Interface edits to a nanobody against protein-L-isoaspartate O-methyltransferase

The starting design is a 124-residue nanobody that lays its CDR3 along a loop of protein-L-isoaspartate O-methyltransferase from Halarsenatibacteraceae. All structures and outcomes here are predictions, untested by experiment. Residues are numbered sequentially along each chain, not by an antibody scheme.

Target: MREKYRQAREEMIENQLKRRGIDDGKILEAFRQVPRHEFVPEKNRHKAYRDHPLPIGEEQTISQPYIVAYMMEKIKPEGDNRLLEVGSGCGYVLALLAEIAAEVYGVERRSSLVEMSRKNLKDLGYDLEIKHGDGTRGWSEKSPFDGIIVSAAAGKIPDHLKKQLAIGGRMIIPISRKVFQQQLVLVKRTGGGRYDTRKLNPVRFVPLLEGKE

Starting design: QVQLQESGGGLEQAGDSLRLSCAASGLTLGSYETGWFRQAPGKEREFVAYIIETSGDTYYTNSVKGRFTISRDNAKNTVYLQMNSLKPEDTAVYYCARVILNVMVDPDDDNEYWGQGTQVTVSS

Structure prediction before any mutation:
Amino acid sequence: MREKYRQAREEMIENQLKRRGIDDGKILEAFRQVPRHEFVPEKNRHKAYRDHPLPIGEEQTISQPYIVAYMMEKIKPEGDNRLLEVGSGCGYVLALLAEIAAEVYGVERRSSLVEMSRKNLKDLGYDLEIKHGDGTRGWSEKSPFDGIIVSAAAGKIPDHLKKQLAIGGRMIIPISRKVFQQQLVLVKRTGGGRYDTRKLNPVRFVPLLEGKE
Amino acid sequence: QVQLQESGGGLEQAGDSLRLSCAASGLTLGSYETGWFRQAPGKEREFVAYIIETSGDTYYTNSVKGRFTISRDNAKNTVYLQMNSLKPEDTAVYYCARVILNVMVDPDDDNEYWGQGTQVTVSS
């Protein structure tokens, strides 16, 4: 039986991703395979493929499709990679990463979102590990990571996350400069304590908070 | 079309209180952050306070901490700035601004909305 939202998902890929320069075939295929509408409350599913974020309950949001694809492209995920998402929310980005990489891990500070994401992922056949924990501390027991996506804005690059990158690994993270002014930053670990940083486009994300709830 | 309307400004004496309101209409579904900014004559616009609407977390510039409180009434789609212990240096046009979260900022998109401003004047 044909999936109800397949056409809307193909239109999202063409109009929001490809047209804006997302051209990595692995990433585009991940977006084709993962049913975004299954990660949002039923009342909002008809809006799941629009070019904007949506509320998902528990005081959180599923991000704009384009910003997710852009951030994934910057970490250059590969099939043999070990990847971390900080602020894993409803599990949508974890599922996208799992279509590409061998090992995908999430850290989420809100216990209700951990429960939601585990259910969403299990229902779709993903078997992923999610830690209820402080995202600023990463997940050291599973490190090093070839890629880290941080889906919340920090005041500075967290030292714990930098240290958990493999050499050659990449982290993409929003950094707050001023109120309402955040800039995406790409961090590449080039050696044992050596990092290159590059400032990218302006973005807006929720704050990365310490601790857990 | 998203529109923000500030109200509640006026002339007060030092030590008095005033409550500003920022009512929003025409909103699209999304998650937002709302803030208050102020601009005194001859000065740059400065941050006063903001609230993250999803979590309720609040932030204040140092000069207003303990005197001003930002809050939200979700039923009325309105954000308030309660200004207590007013000082002459609080005199400014106060603007509310609202931004959508978890997006790439595109200068061609209307993801940031500003009100017209409301005058607050505090006499000594």

In CDR3, Asn102 through Val105 form backbone hydrogen bonds with target Gln64, Pro202 and Arg204, while Glu112 makes a salt bridge to that arginine. Binder Glu33, Phe37, Phe47, Tyr50 and Val99 gather around the target's hydrophobic Val179 and Phe180. CDR1 meets the target near Pro55 and Thr61, and CDR2 reaches target Glu59 and Pro207.

The first candidate makes L29I, and predicted recognition of the target continues essentially unaltered. Both isomers rest against target Lys47, Leu54 and Pro55, suggesting that branching matters little here. The starting design remains the incumbent, the best design so far.

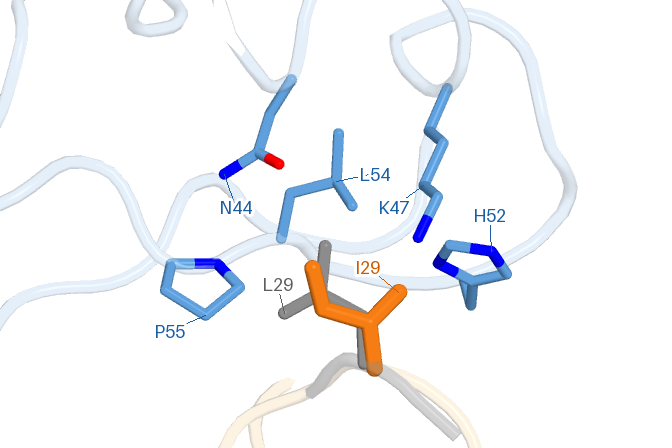
L29I is shown beside target Lys47, Leu54 and Pro55, with the old side chain gray, the new one orange and target residues blue. Only one of the repeated predictions is pictured each time, with dashes for its possible hydrogen bonds; the text goes by what most predictions agree on, which may be fewer bonds.

Together, S31G, G35P, Y50L and N111L make for a worse predicted binder. Pro35 gains contact with target Phe180, but Gly31 loses the serine's hydrogen bond to target Thr61, and Leu50 scarcely reaches target Val179. Position 111 stays peripheral. The losses may outweigh the gain, or proline may strain the backbone.

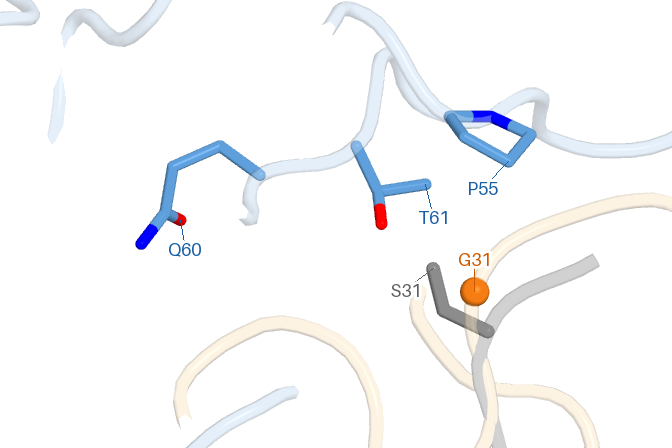
S31G is shown with target Pro55, Gln60 and Thr61.

The variant with I52T and V103A is modelled as a far weaker binder than the incumbent. Ile52 had rested on target Pro207, and Val103 on target Pro53 and Gln64. Both edits remove nonpolar surface, a plausible cause, but the candidate cannot be placed reliably enough to read its contacts.

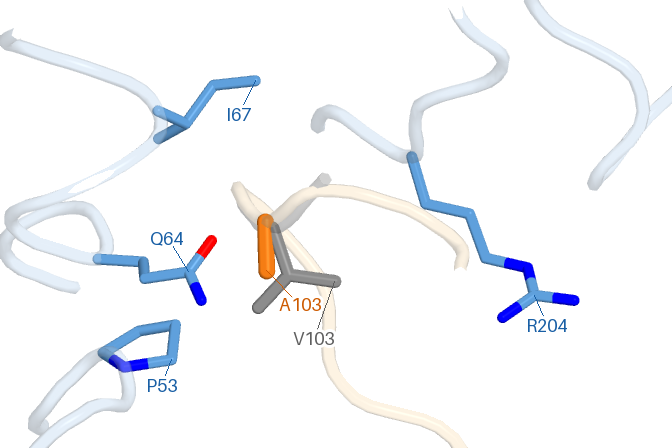
V103A is shown with target Pro53, Gln64, Ile67 and Arg204.

With Y50W and N102S, computed binding drops sharply, and the placement is again uncertain. Asn102 had fitted among target Thr61, Ser63 and Phe205, hydrogen-bonding to Ser63. Serine may be too short for that site, or tryptophan too bulky where Tyr50 met target Val179.

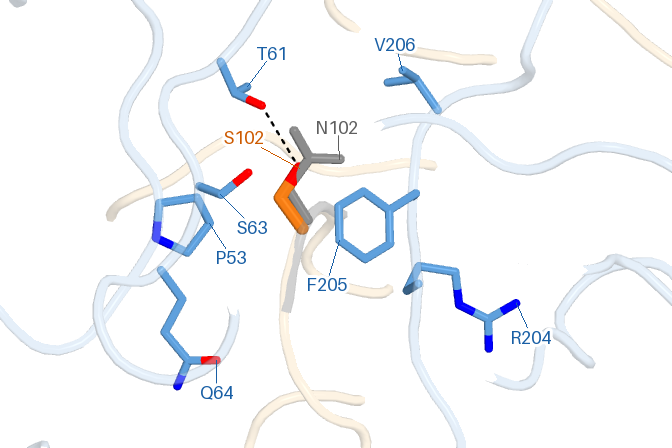
N102S is shown with target Thr61, Ser63, Gln64 and Phe205.

When L101E is made, predicted recognition deteriorates. Leu101 only brushes target Pro53, Arg204, Phe205 and Val206, and glutamate keeps these light contacts except that with Phe205. No salt bridge to Arg204 appears, so the cost may come from an unpaired charge beside nonpolar groups.

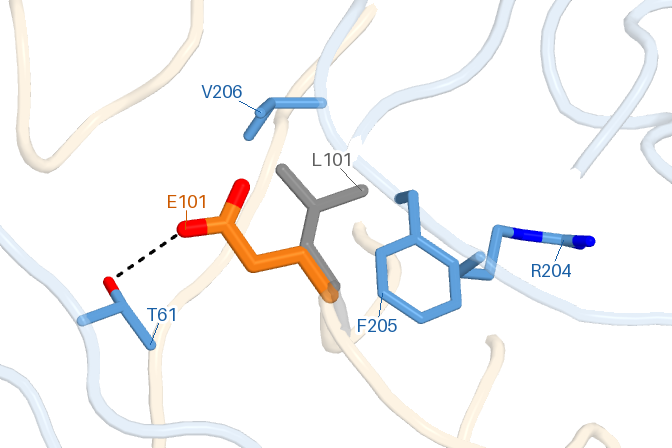
L101E is shown with target Arg204, Phe205 and Val206.

S55Q and L101T make for an essentially unchanged binder in the model, and neither is kept. Gln55, like the serine, stays loosely near target Glu59, while Thr101 grazes target Pro53, Arg204 and Val206. Position 101 appears to tolerate a small neutral residue better than a charged one.

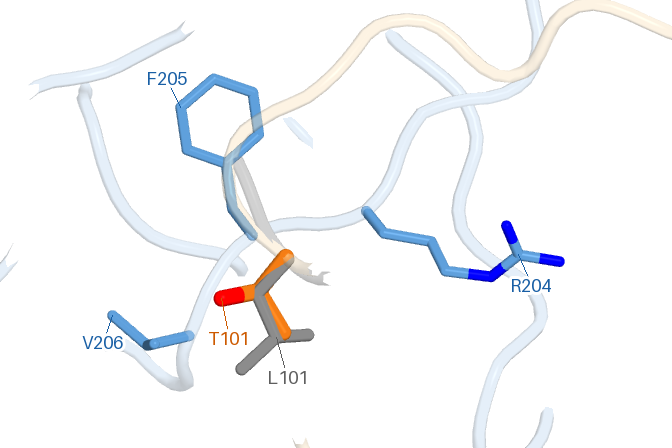
L101T is shown with target Arg204, Phe205 and Val206.

The candidate carrying E33M and T54L is a stronger predicted binder and becomes the incumbent. Met33 keeps contact with target Phe180 and adds Pro207, while binder Leu54 extends from target Glu59 to Gln60. Target Thr61 now hydrogen-bonds to binder Asn102 instead of Ser31. Replacing a carboxylate beside an aromatic ring with a nonpolar chain plausibly helps, although the two edits cannot be credited separately.

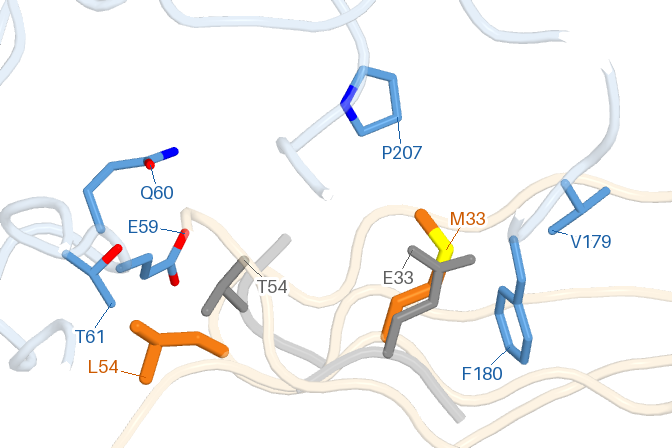
T54L and E33M are shown with target Glu59, Gln60, Phe180 and Pro207.

With S31Q and L101F, modelled binding drops. Gln31 remains marginal at target Thr61, and Phe101 adds Thr61 to the leucine's contact with target Val206. Despite some gains elsewhere, binder Asp110 loses a backbone hydrogen bond to target Arg204, and binder Leu29 leaves target Leu54. The larger side chains may displace neighbouring loops.

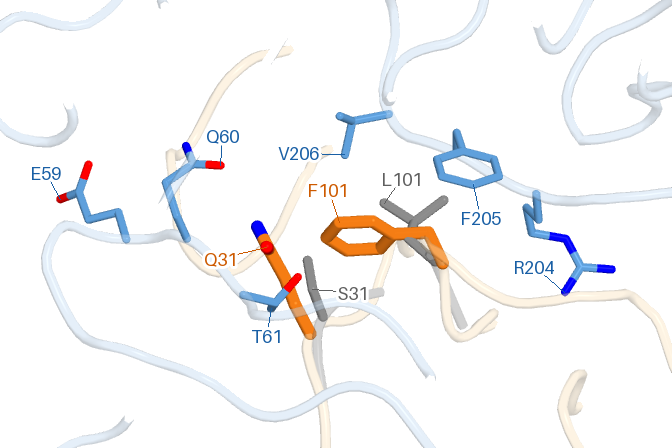
L101F and S31Q are shown with target Thr61, Arg204 and Val206.

Once V103M is made, predicted recognition improves, and the edit is carried forward. Methionine lies against target Pro53 and Gln64 and retains the backbone bond to Arg204, just as valine did. No new partner explains the gain; the longer, flexible chain may simply fit this surface more closely.

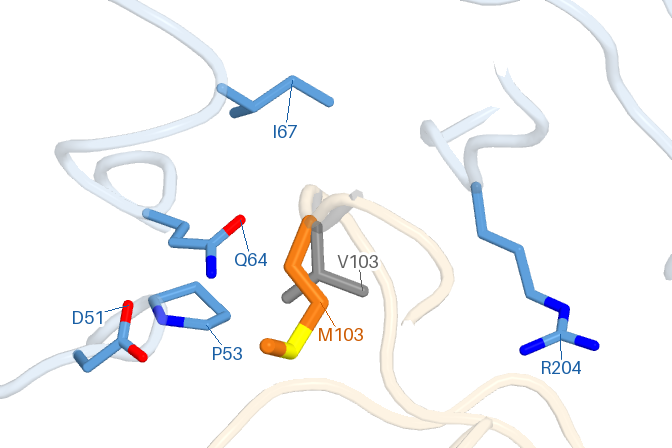
V103M is shown with target Pro53, Gln64 and Arg204.

L29Y, S31I, S55L and N102A make for a worse binder by computation. Tyr29 shifts from target Pro55 to His52, Ile31 settles against target Leu54, Pro55 and Thr61, and Leu55 meets target Glu59. However, Ala102 lacks the asparagine's hydrogen bonds to target Thr61 and the Val206 backbone, and binder Met103 loses its backbone bond to target Arg204. The added nonpolar contact apparently fails to compensate.

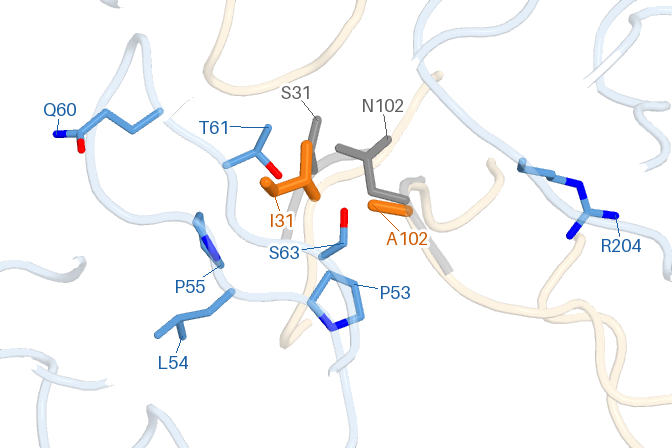
N102A and S31I are shown with target Leu54, Pro55, Thr61 and Ser63.

The variant combining L29F, L54T, I100L and M103I is predicted to bind more weakly than the incumbent. Phe29 trades target Pro55 for Lys47, and Thr54 bonds to the backbone of target Glu59 but gives up Gln60. Leu100 and Ile103 keep their predecessors' partners, including target Pro53. A β-branched residue may suit position 103 less well than methionine, as valine suggested.

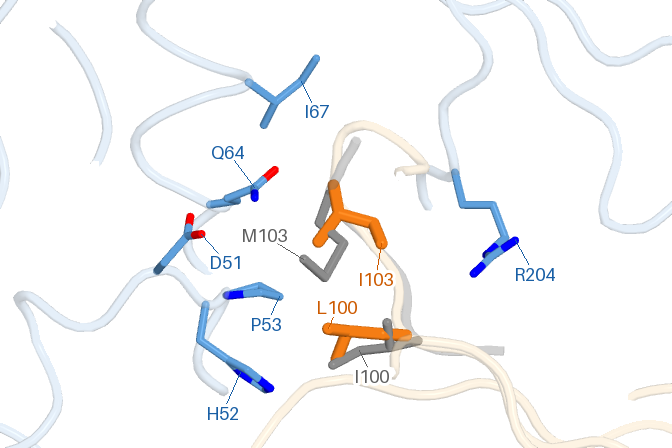
M103I and I100L are shown with target Pro53, Gln64 and Arg204.

With S31L, L54H, M103T and E112T, computed binding falls. Leu31 engages target Thr61, while His54 leaves target Glu59 and Gln60 for Pro55. Thr103 adds a hydrogen bond to target Gln64. Thr112 hydrogen-bonds to target Arg204, whose salt bridge passes to binder Asp110. These polar gains may not repay the loss of nonpolar bulk at positions 54 and 103.

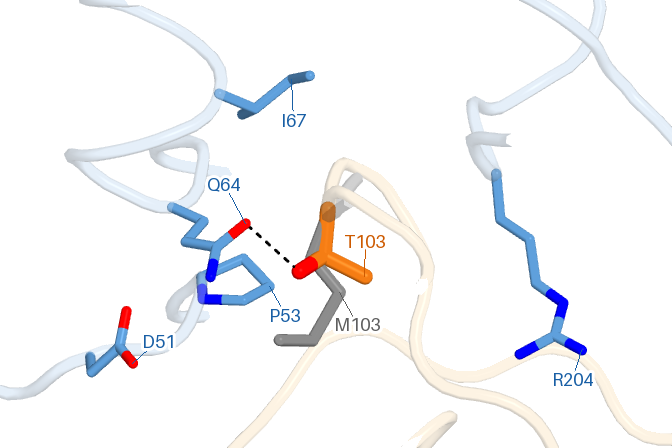
M103T is shown with target Pro53, Gln64 and Arg204.

Should L29F, L54T, V99A and M103V be made, recognition is expected to deteriorate. Phe29 spreads across target Lys47, Leu54 and Pro55, and Ala99 still reaches target Phe180 and Arg204. Thr54 again loses target Gln60, while Val103 keeps the same partners. Reversing the favourable V103M edit probably accounts for part of the decline.

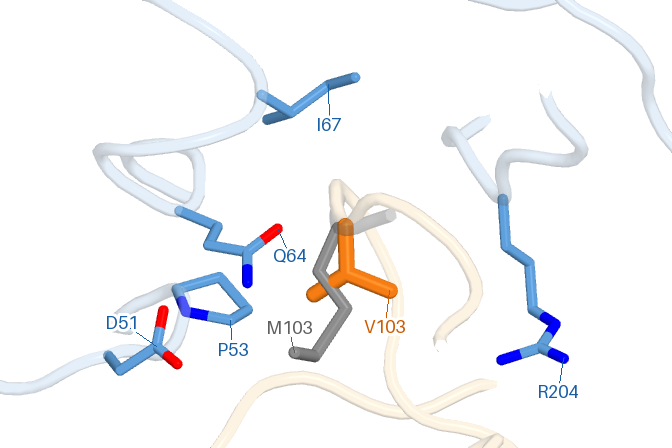
M103V is shown with target Pro53, Gln64 and Arg204.

D57T, V99A, M104A and E112L make for a better predicted binder, and all four enter the incumbent. Thr57 gives up a salt bridge to target Arg110, and Leu112 exchanges one with target Arg204 for contact with Phe180. Ala99 keeps the valine's partners. Ala104 loses target Tyr70 but retains Tyr66, Ile67 and the backbone bond to Gln64. More nonpolar cover on Phe180 is a possible explanation, though no edit is isolated.

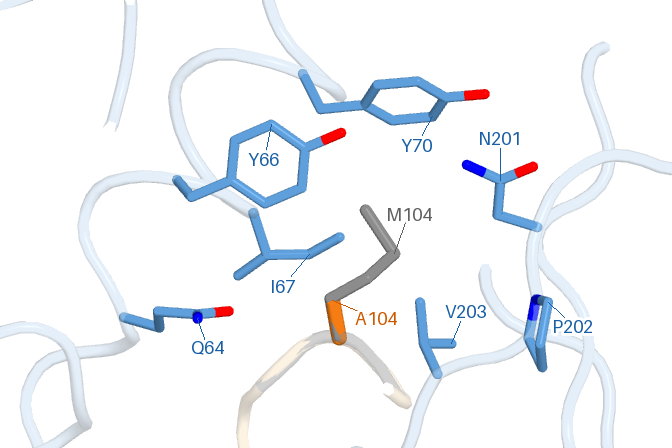
M104A is shown with target Gln64, Tyr66, Ile67 and Tyr70.

The candidate with S31F, M33I, N102A and M103G is a far weaker binder in the model. Phe31 gains target His52 and Pro55, and Ile33 stays on target Phe180. Ala102, however, loses the asparagine's side-chain and backbone hydrogen bonds, and Gly103 has no side chain to offer target Pro53 and Gln64. Stripping both adjacent residues probably loosens the centre of the interface.

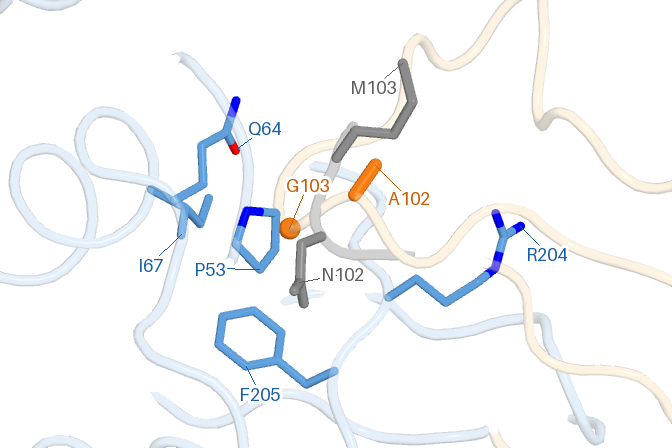
N102A and M103G are shown with target Pro53, Gln64, Arg204 and Phe205, with the old binder laid onto the new pose.

With L54F, S55G, V105N and L112G, predicted binding drops steeply. Phe54 loses the leucine's close fit to target Glu59 and Gln60, Gly55 stays marginal, and Gly112 no longer covers target Phe180. Asn105 keeps the valine's contacts and adds a hydrogen bond to target Arg204, although binder Asp110 loses its backbone bond there. Lost packing and extra glycine flexibility may both contribute.

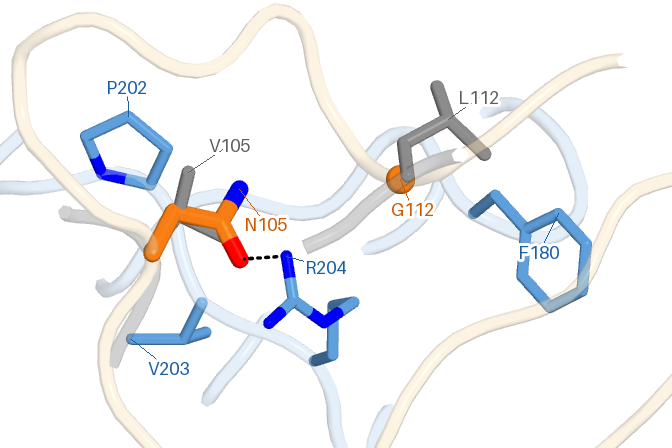
V105N and L112G are shown with target Phe180, Pro202, Val203 and Arg204.

After A104G, modelled recognition stays about level, so the incumbent keeps alanine. Glycine forfeits contact with target Tyr66 and Ile67 but preserves the hydrogen bond to Gln64, suggesting that this position works mainly through its backbone.

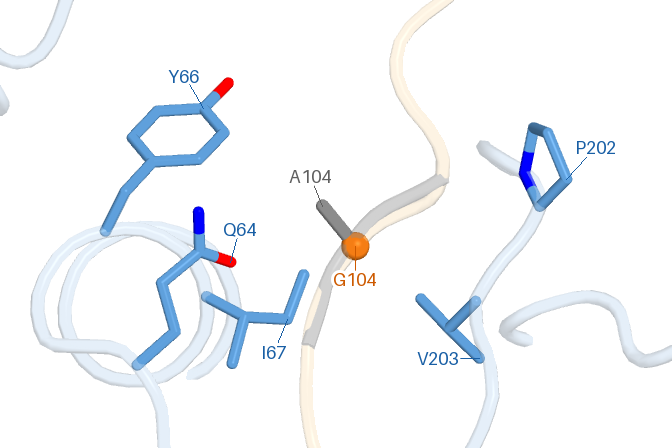
A104G is shown with target Gln64, Tyr66 and Ile67.

L29F and L54R make for a worse predicted binder. Phe29 adds target Asn44, Lys47 and Leu54 to its Pro55 contact. Arg54 leaves target Glu59 and Gln60 for Pro55 without forming a salt bridge, and binder Asn102 loses its hydrogen bond to target Thr61. These losses seem to outweigh the broader CDR1 contact.

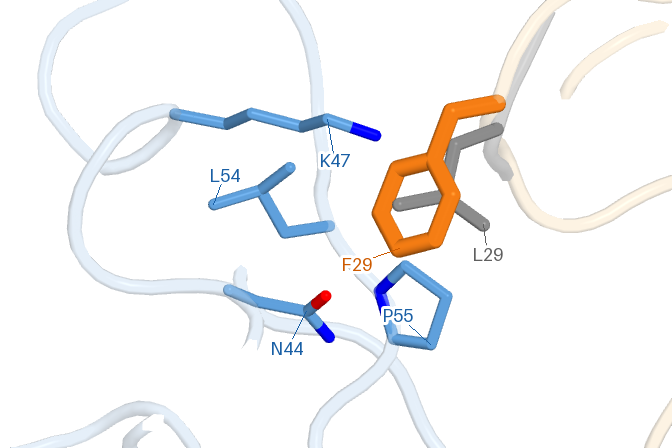
L29F is shown with target Asn44, Lys47, Leu54 and Pro55.

The best design overall carries E33M, T54L, D57T, V99A, V103M, M104A and E112L. It is predicted to bind far better than the starting design, and its interface is modelled with confidence.

Final design: QVQLQESGGGLEQAGDSLRLSCAASGLTLGSYMTGWFRQAPGKEREFVAYIIELSGTTYYTNSVKGRFTISRDNAKNTVYLQMNSLKPEDTAVYYCARAILNMAVDPDDDNLYWGQGTQVTVSS

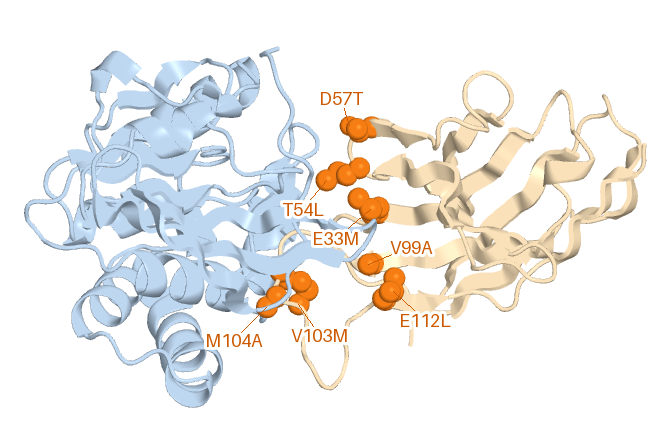
The final complex is shown with the target pale blue, the binder pale orange and side chains that differ from the start as orange spheres.

Against this target, the predictions favour a CDR3 whose backbone pairs with target Gln64, Pro202 and Arg204. Within it, they favour asparagine at 102, bonding to target Thr61 and Val206, and methionine at 103, lying against target Pro53 and Gln64; the latter is the only gain traced to a single edit. They also favour nonpolar cover for target Val179 and Phe180, supplied by binder Met33, Leu112 and the aromatics at 37, 47 and 50, along with leucine at binder position 54 beside target Glu59 and Gln60. Alanine suffices at 99 and 104.

The predictions disfavour glutamate at 101 and, largely on the evidence of combined edits, shortening Asn102, placing small or β-branched residues at 103, or replacing binder Leu54 or Leu112. Larger residues at 29 and 31 often add contacts, but no candidate carrying them improves predicted binding.